# Shaping a nanobody against a lactococcin 972 family bacteriocin

The starting design is a 120-residue nanobody with no reliably modelled position on its target, a lactococcin 972 family bacteriocin from Micrococcales. The target sequence may be just one domain of that protein.

Target: MATAETSWVGGGYWDRGADNKDVWSFYDHATKVHKASTLGREGTKSSGWIQPGKRAISIQLVKLSGNRAYYDFK

Starting design: EVQLVESGGGLVQAGGSLRLSCAASGFTSSIKPMTWYRQAPGKEREWVAAISNDGSTEYADSVKGRFTISRDNSKNTVYLQMNSLKPEDTAVYYCNVLVKTGLLNFRFYWGQGTQVTVSS

In silico complex, binder last:
């Protein structure tokens, strides 16, 4: 079963989820340097630090269990 | 094209109230998440409150219990009710919206801002 959620967190807009193929983390922040990360088949994958106004993107193939999505900002 | 116009700012005594409005136009699709930010002189612009597509709200800790964000979907207008105002709330207040512009692309749009000044 796929899970997908969006919410405002940390002053930004976070879209995250997983289905039977991908785990993703998308994070938008209008004013702060920010980052999106996932835990999946490749381990932890990070967008790196993204400038305000641009979308931070992390997406990768899922592993059997323990797939996670993360956001951060400075 | 998307345009945001803020209004309702002014000068008010500490402890007073103001109601800000943000009228949005240029959308061809459904209601978007809308947000208030503020910027005091010499400081970075900071997030204040957001209202999501589903009507859920979120607030910065510094304004919880004093500010209320709301929306009139028929007018594409978002409001910020500001009560128990403090001199620290003095800032230019900006309306902001995040709009999907492509498959994975989003863009923030800003209004011009409205000045709020709280005197002690």
């Amino acid at each position: 079963m796929a899970t997908a959620e969006t919410s405002w967190v940390g002053g930004g807009y976070w879209d995250r989820g997983a289905d039977n193929k991908d785990v993703w983390s998308f994070y938008d922040h209008a004013t702060k340097v920010h980052k999106a990360s996932t835990l999946g088949r490749e381990g932890t994958k990070s967008s790196g630090w993204i400038q305000p106004g641009k979308r931070a993107i992390s997406i990768q193939l899922v592993k059997l269990s323990g797939n996670r999505a993360y956001y951060d900002f400075k | 094209e998307v345009q945001l116009v803020e209004s309702g700012g002014g000068l008010v005594q500490a402890g007073g109230s103001l109601r800000l409005s943000c009228a949005a136009s240029g959308f061809t699709s459904s209601i978007k998440p809308m947000t208030w930010y503020r910027q005091a002189p010499g400081k970075e612009r900071e997030w204040v409150a957001a209202i999501s597509n589903d009507g859920s709200t979120e607030y910065a800790d510094s304004v919880k219990g004093r500010f209320t964000i709301s929306r009139d979907n028929s007018k594409n207008t978002v409001y910020l009710q500001m009560n128990s105002l403090k001199p620290e709330d003095t800032a230019v207040y900006y309306c902001n919206v995040l709009v999907k512009t492509g498959l994975l692309n989003f863009r923030f749009y800003w209004g011009q801002g409205t000045q709020v000044t709280v005197s002690s």

Every structure and outcome here is a prediction, with no measurement behind it. Nanobody residues are numbered sequentially, not by an antibody scheme. Each variant makes one swap in the working design, the best binder so far.

## 1. Glutamate 58 to tyrosine

The binder's Glu58, in CDR2, has no assignable contacts. Predicted affinity with tyrosine is about the same. The ring rests against the target's Ser7, apparently to little benefit, and the swap is not kept.

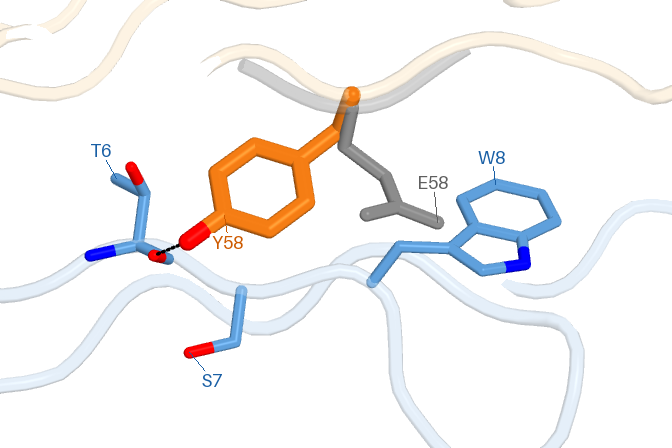
Glutamate 58 to tyrosine near Thr6, Ser7 and Trp8, with the old binder overlaid on the new pose (old side chain gray, new orange, target residues blue). These views use one predicted model apiece and draw its polar contacts as dashes; the discussion ignores those that don't recur across predictions.

## 2. Leucine 104 to tryptophan

The binder's Leu104, in CDR3, also lacks known partners. With tryptophan there, predicted binding is roughly maintained. The indole meets the target's Phe26, but this aromatic pairing seems to add little, so leucine stays.

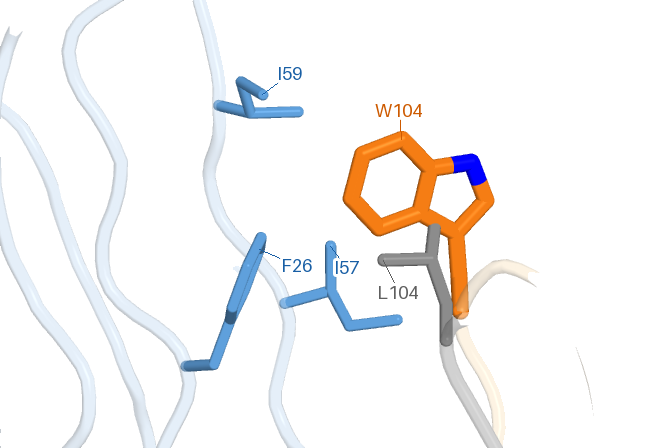
Leucine 104 to tryptophan, with the target's Phe26, Ile57 and Ile59.

## 3. Leucine 104 to serine

The same leucine now becomes small and polar. Serine renders the binder less potent in the model. No dependable pose emerges, though the comparison with tryptophan suggests that hydrophobic bulk matters here.

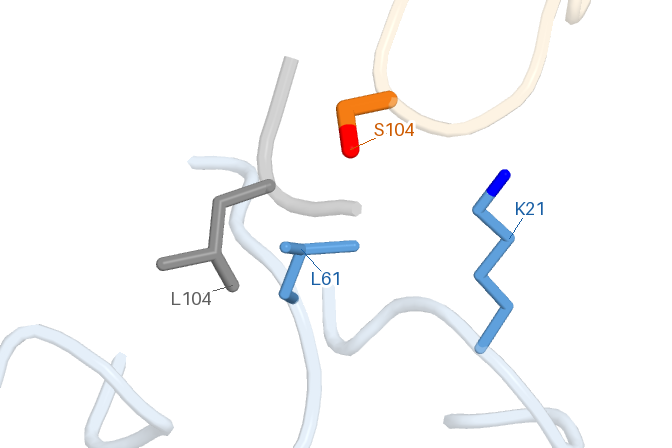
Leucine 104 to serine, overlaid on the new pose near the target's Lys21 and Leu61.

## 4. Phenylalanine 108 to asparagine

The binder's Phe108 lies in CDR3, its partners still undefined. When asparagine replaces it, binding is expected to weaken. The pose remains uncertain, so contacts cannot explain the loss.

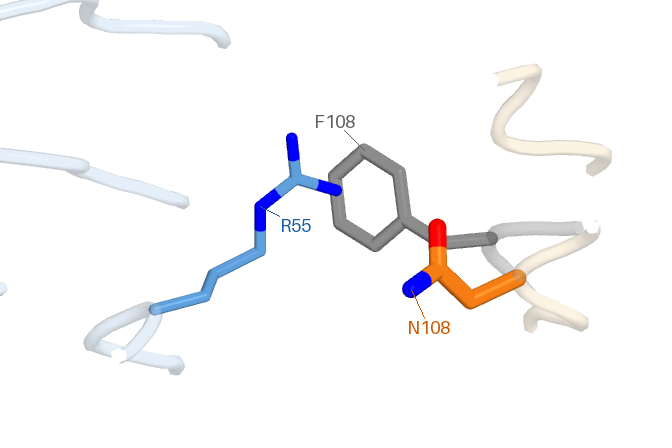
Phenylalanine 108 to asparagine, overlaid on the new pose near the target's Arg55.

## 5. Phenylalanine 108 to arginine

Here the same ring gives way to a long, positively charged side chain. Against the working design, this variant loses on predicted affinity. It too fails to settle on the target; charge may be a poor substitute for the ring.

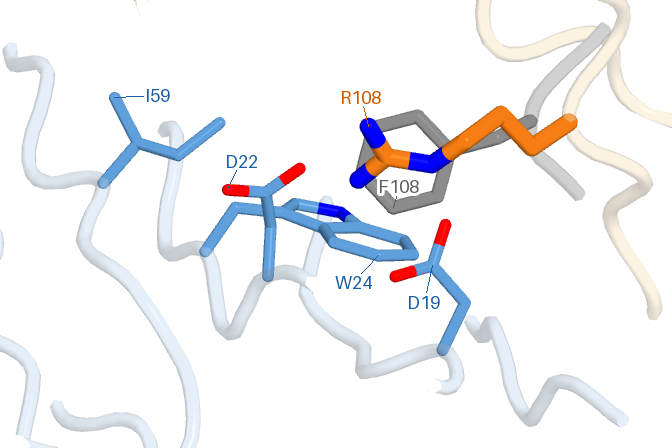
Phenylalanine 108 to arginine, overlaid on the new pose near the target's Asp19, Asp22, Trp24 and Ile59.

## 6. Phenylalanine 106 to isoleucine

The binder's Phe106, also in CDR3, has no established contacts. Predicted affinity with isoleucine improves greatly. The binder now docks convincingly, with Ile106 against the target's Asp28, Lys54 and Arg55. A compact, branched side chain may fit along the carbon portions of these charged residues better than a ring. This becomes the working design.

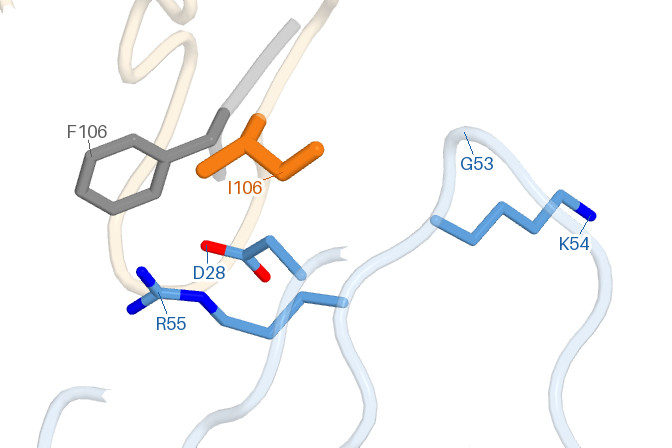
Phenylalanine 106 to isoleucine, with the target's Asp28, Gly53, Lys54 and Arg55.

## 7. Phenylalanine 108 to histidine

In the docked binder, Phe108 lies across the target's Asp28, His29, Ala30 and Gly53. With histidine applied, predicted binding is sharply reduced. The pose becomes unreliable, suggesting that a smaller, polar ring cannot hold this patch.

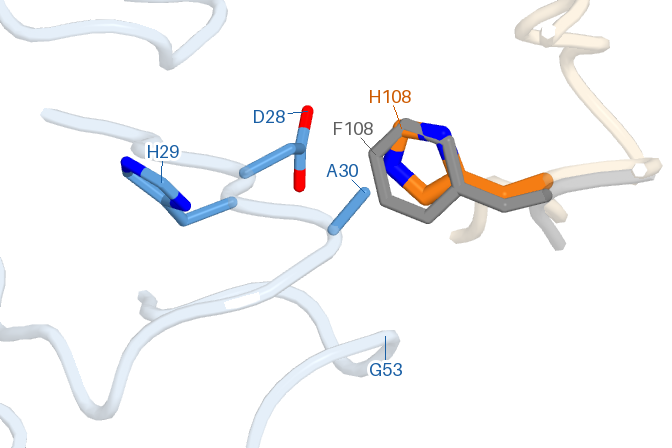
Phenylalanine 108 to histidine, with the target's Asp28, His29, Ala30 and Gly53.

## 8. Leucine 98 to tyrosine

The binder's Leu98, in CDR3, sits against the target's Tyr13 and Asp28. Tyrosine renders the binder far less potent in the model. The pose shifts, and Tyr98 hydrogen-bonds to the target's Asp15 while touching it and Phe26. The ring probably does not fit leucine's space, and the new bond does not compensate.

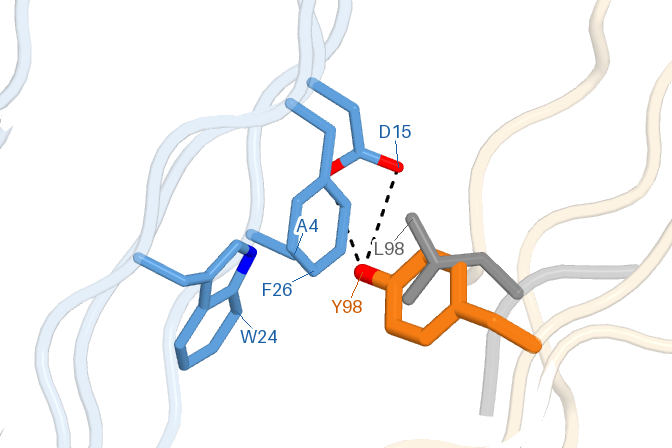
Leucine 98 to tyrosine, overlaid on the new pose near the target's Ala4, Asp15, Trp24 and Phe26.

## 9. Phenylalanine 108 to threonine

Threonine puts a short, hydroxyl-bearing branch where the binder's ring covers the target's Ala30 and its neighbours. When this swap is applied, modelled binding weakens greatly. No trustworthy pose remains, plausibly because too little nonpolar surface is left.

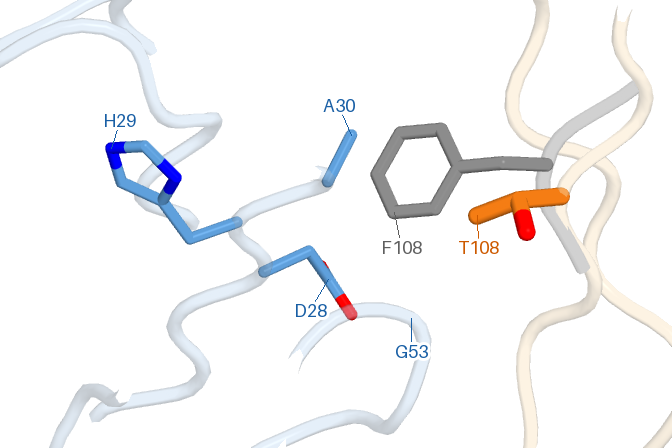
Phenylalanine 108 to threonine, with the target's Asp28, His29, Ala30 and Gly53.

## 10. Threonine 35 to proline

The binder's Thr35, in CDR1, only grazes the target's Trp8. Against the working design, the proline variant loses on predicted affinity. Pro35 does press on Trp8, and the binder's Lys100 gains a salt bridge to the target's Asp15, but the binder's Trp47 leaves the target's Gly11. Proline lacks a backbone NH and may distort the surrounding structure.

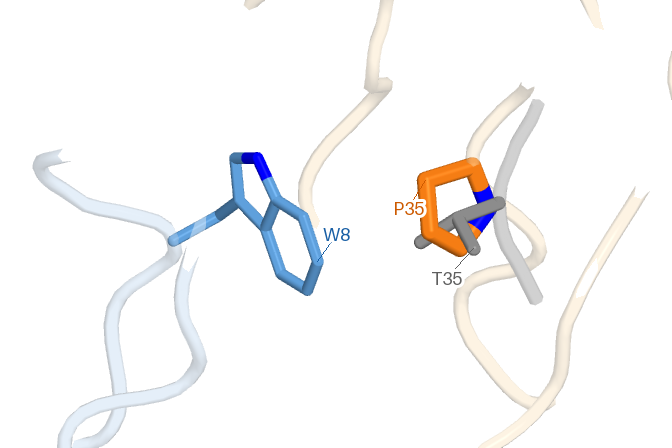
Threonine 35 to proline, with the target's Trp8.

## 11. Serine 52 to leucine

The binder's Ser52, in CDR2, also just brushes the target's Trp8. Predicted affinity with leucine improves. Leu52 reaches the target's Ser7, Trp8 and Tyr13, probably burying aromatic surface that serine leaves exposed. The swap joins Ile106 in the working design.

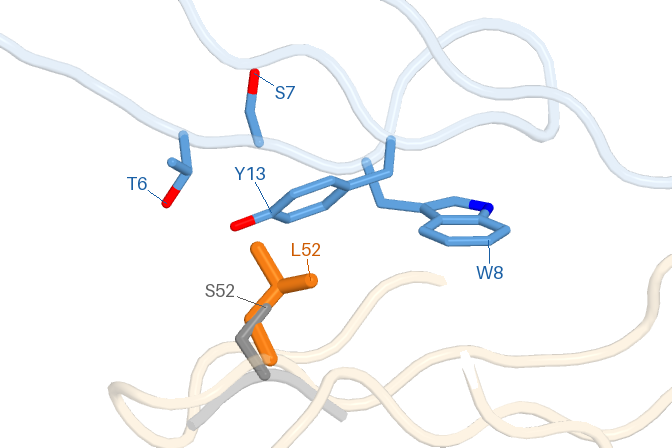
Serine 52 to leucine, with the target's Thr6, Ser7, Trp8 and Tyr13.

## 12. Leucine 98 to glycine

Glycine removes the binder side chain that touches the target's Tyr13 and Asp28. With it applied, predicted binding falls steeply. The model cannot place the binder with confidence. Taken with the tyrosine variant, this suggests a space that needs filling without overfilling.

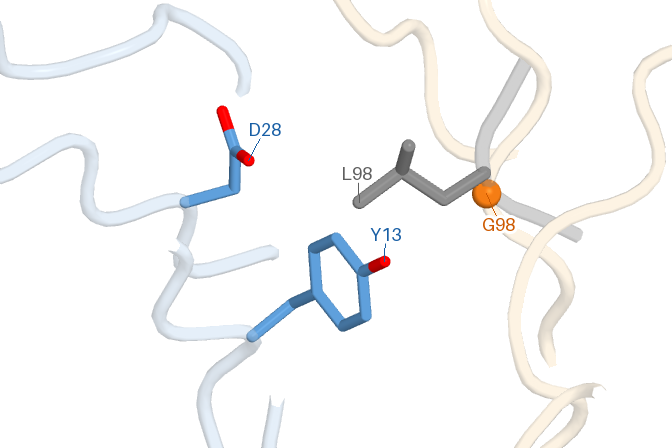
Leucine 98 to glycine, with the target's Tyr13 and Asp28.

## 13. Phenylalanine 108 to glutamine

The binder's Phe108 still spans the target's Asp28, His29, Ala30 and Gly53. Glutamine renders the binder much less potent in the model. Gln108 keeps only Ala30, which the binder's Tyr37 now also touches. The binder's Leu98 and Trp110 lose the target's Asp28 and Thr31, respectively, so the ring may help seat its neighbours.

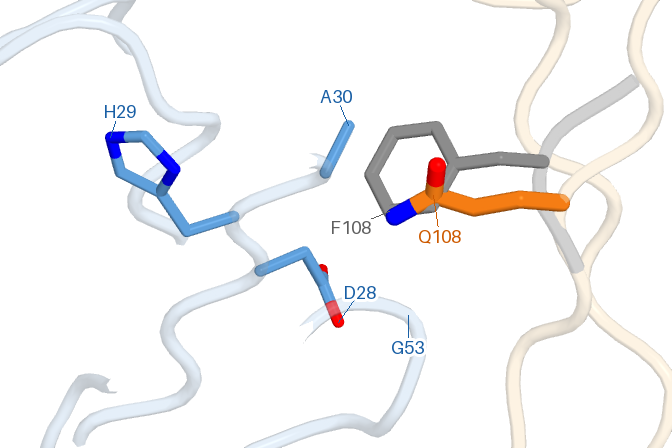
Phenylalanine 108 to glutamine, with the target's Asp28, His29, Ala30 and Gly53.

## 14. Phenylalanine 108 to serine

Serine offers only a small polar group to the patch that the binder's ring covers. When it is applied, binding is expected to weaken greatly. Ser108 scarcely reaches the target's Ala30 and Gly53. The binder's Tyr37 again meets Ala30, but apparently cannot replace the lost surface.

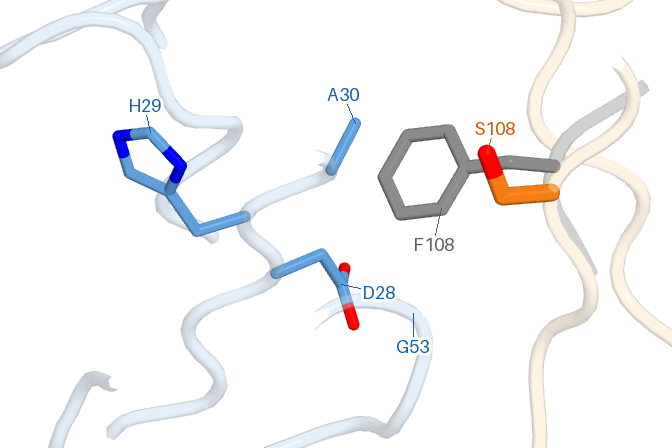
Phenylalanine 108 to serine, with the target's Asp28, His29, Ala30 and Gly53.

## 15. Proline 33 to valine

The binder's Pro33, in CDR1, rests on the target's Tyr13. Against the working design, the valine variant wins on predicted affinity. Val33 contacts both Trp8 and Tyr13 of the target, and the binder's Lys32 gains Tyr13, although its Leu52 gives up Trp8. A branched side chain on a freer backbone may suit this aromatic pair. The swap is carried forward.

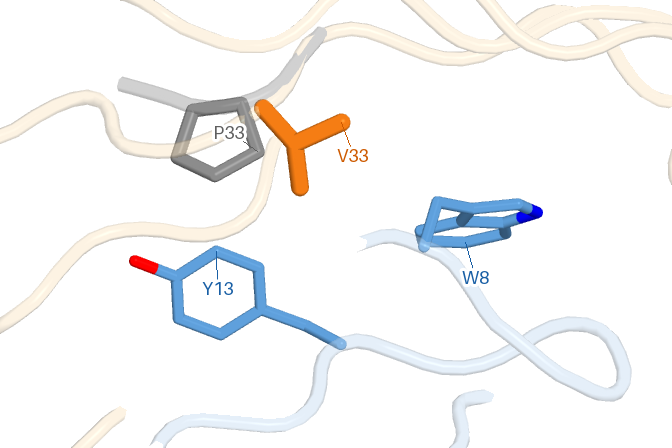
Proline 33 to valine, with the target's Trp8 and Tyr13.

## 16. Phenylalanine 108 to isoleucine

Isoleucine is nonpolar, like the binder's ring over the target's Asp28, His29, Ala30 and Gly53. Predicted affinity with this swap worsens, though less than with the polar swaps in the docked binder. Ile108 retains only Ala30 and Gly53, while the binder's Leu52 picks up the target's Thr6. Hydrophobicity seems to do only part of the ring's job.

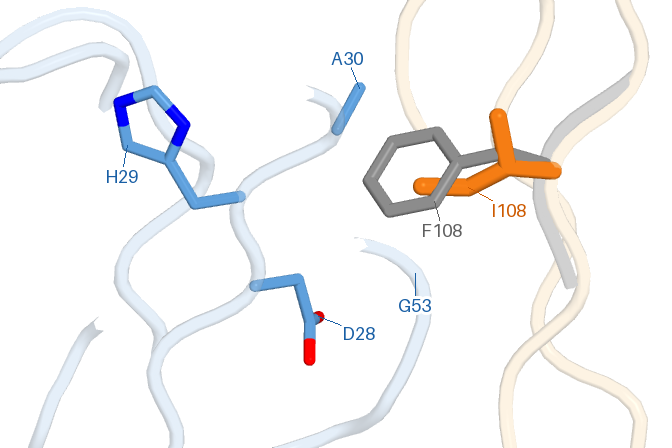
Phenylalanine 108 to isoleucine, with the target's Asp28, His29, Ala30 and Gly53.

## 17. Phenylalanine 108 to leucine

Leucine presents a differently branched hydrocarbon to the same target patch. With it applied, predicted binding is reduced. Leu108 touches only the target's Ala30; the binder's Tyr37 gains that residue too, while its Trp110 loses the target's Thr31. Phenylalanine's broad, flat face is probably what is missing.

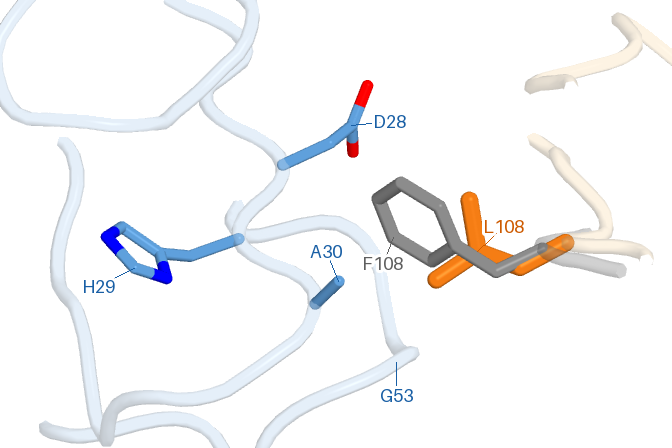
Phenylalanine 108 to leucine, with the target's Asp28, His29, Ala30 and Gly53.

## What this target wants from a binder

The best design is variant 15, combining phenylalanine 106 to isoleucine, serine 52 to leucine and proline 33 to valine. It has a confidently modelled interface and is predicted to bind far better than the start.

Final design: EVQLVESGGGLVQAGGSLRLSCAASGFTSSIKVMTWYRQAPGKEREWVAAILNDGSTEYADSVKGRFTISRDNSKNTVYLQMNSLKPEDTAVYYCNVLVKTGLLNIRFYWGQGTQVTVSS

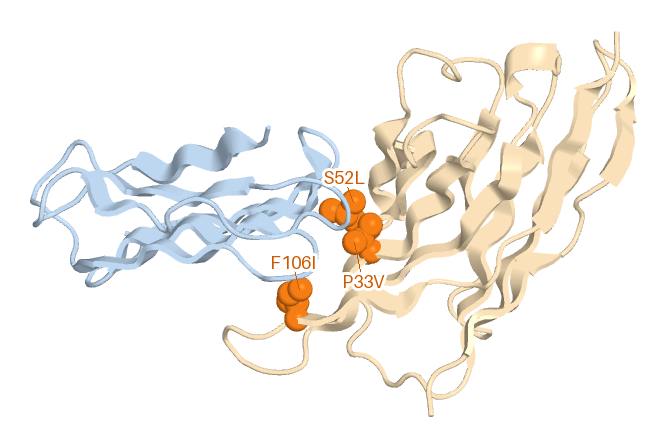
The whole final complex, target pale blue and binder pale orange, with side chains that differ from the start as orange spheres.

The predictions favor covering the target's strand residues Trp8 and Tyr13 with medium-sized hydrophobic side chains, namely the binder's Val33 and Leu52. The binder's Thr35, Trp47, Ala50 and Glu58 also surround Trp8, and its Lys32 adds to the contact with Tyr13.

In CDR3, they favor leucine at 98 against the target's Tyr13 and Asp28, and isoleucine at 106 against its Asp28 and Arg55. Position 104, which meets the target's Phe26 and Ile57, appears to need hydrophobic bulk, although it was varied only before the binder docked reliably. Position 108 prefers phenylalanine over every alternative tried, spanning the target's Asp28, His29, Ala30 and Gly53. Nearby, the binder's framework residues Tyr37 and Trp110 rest on the target's Thr31.

The predictions argue against polar, charged or smaller residues at binder position 108, glycine or tyrosine at 98, serine at 104 and proline at 35. They favor well-fitted nonpolar packing over a new hydrogen bond or salt bridge gained at its expense.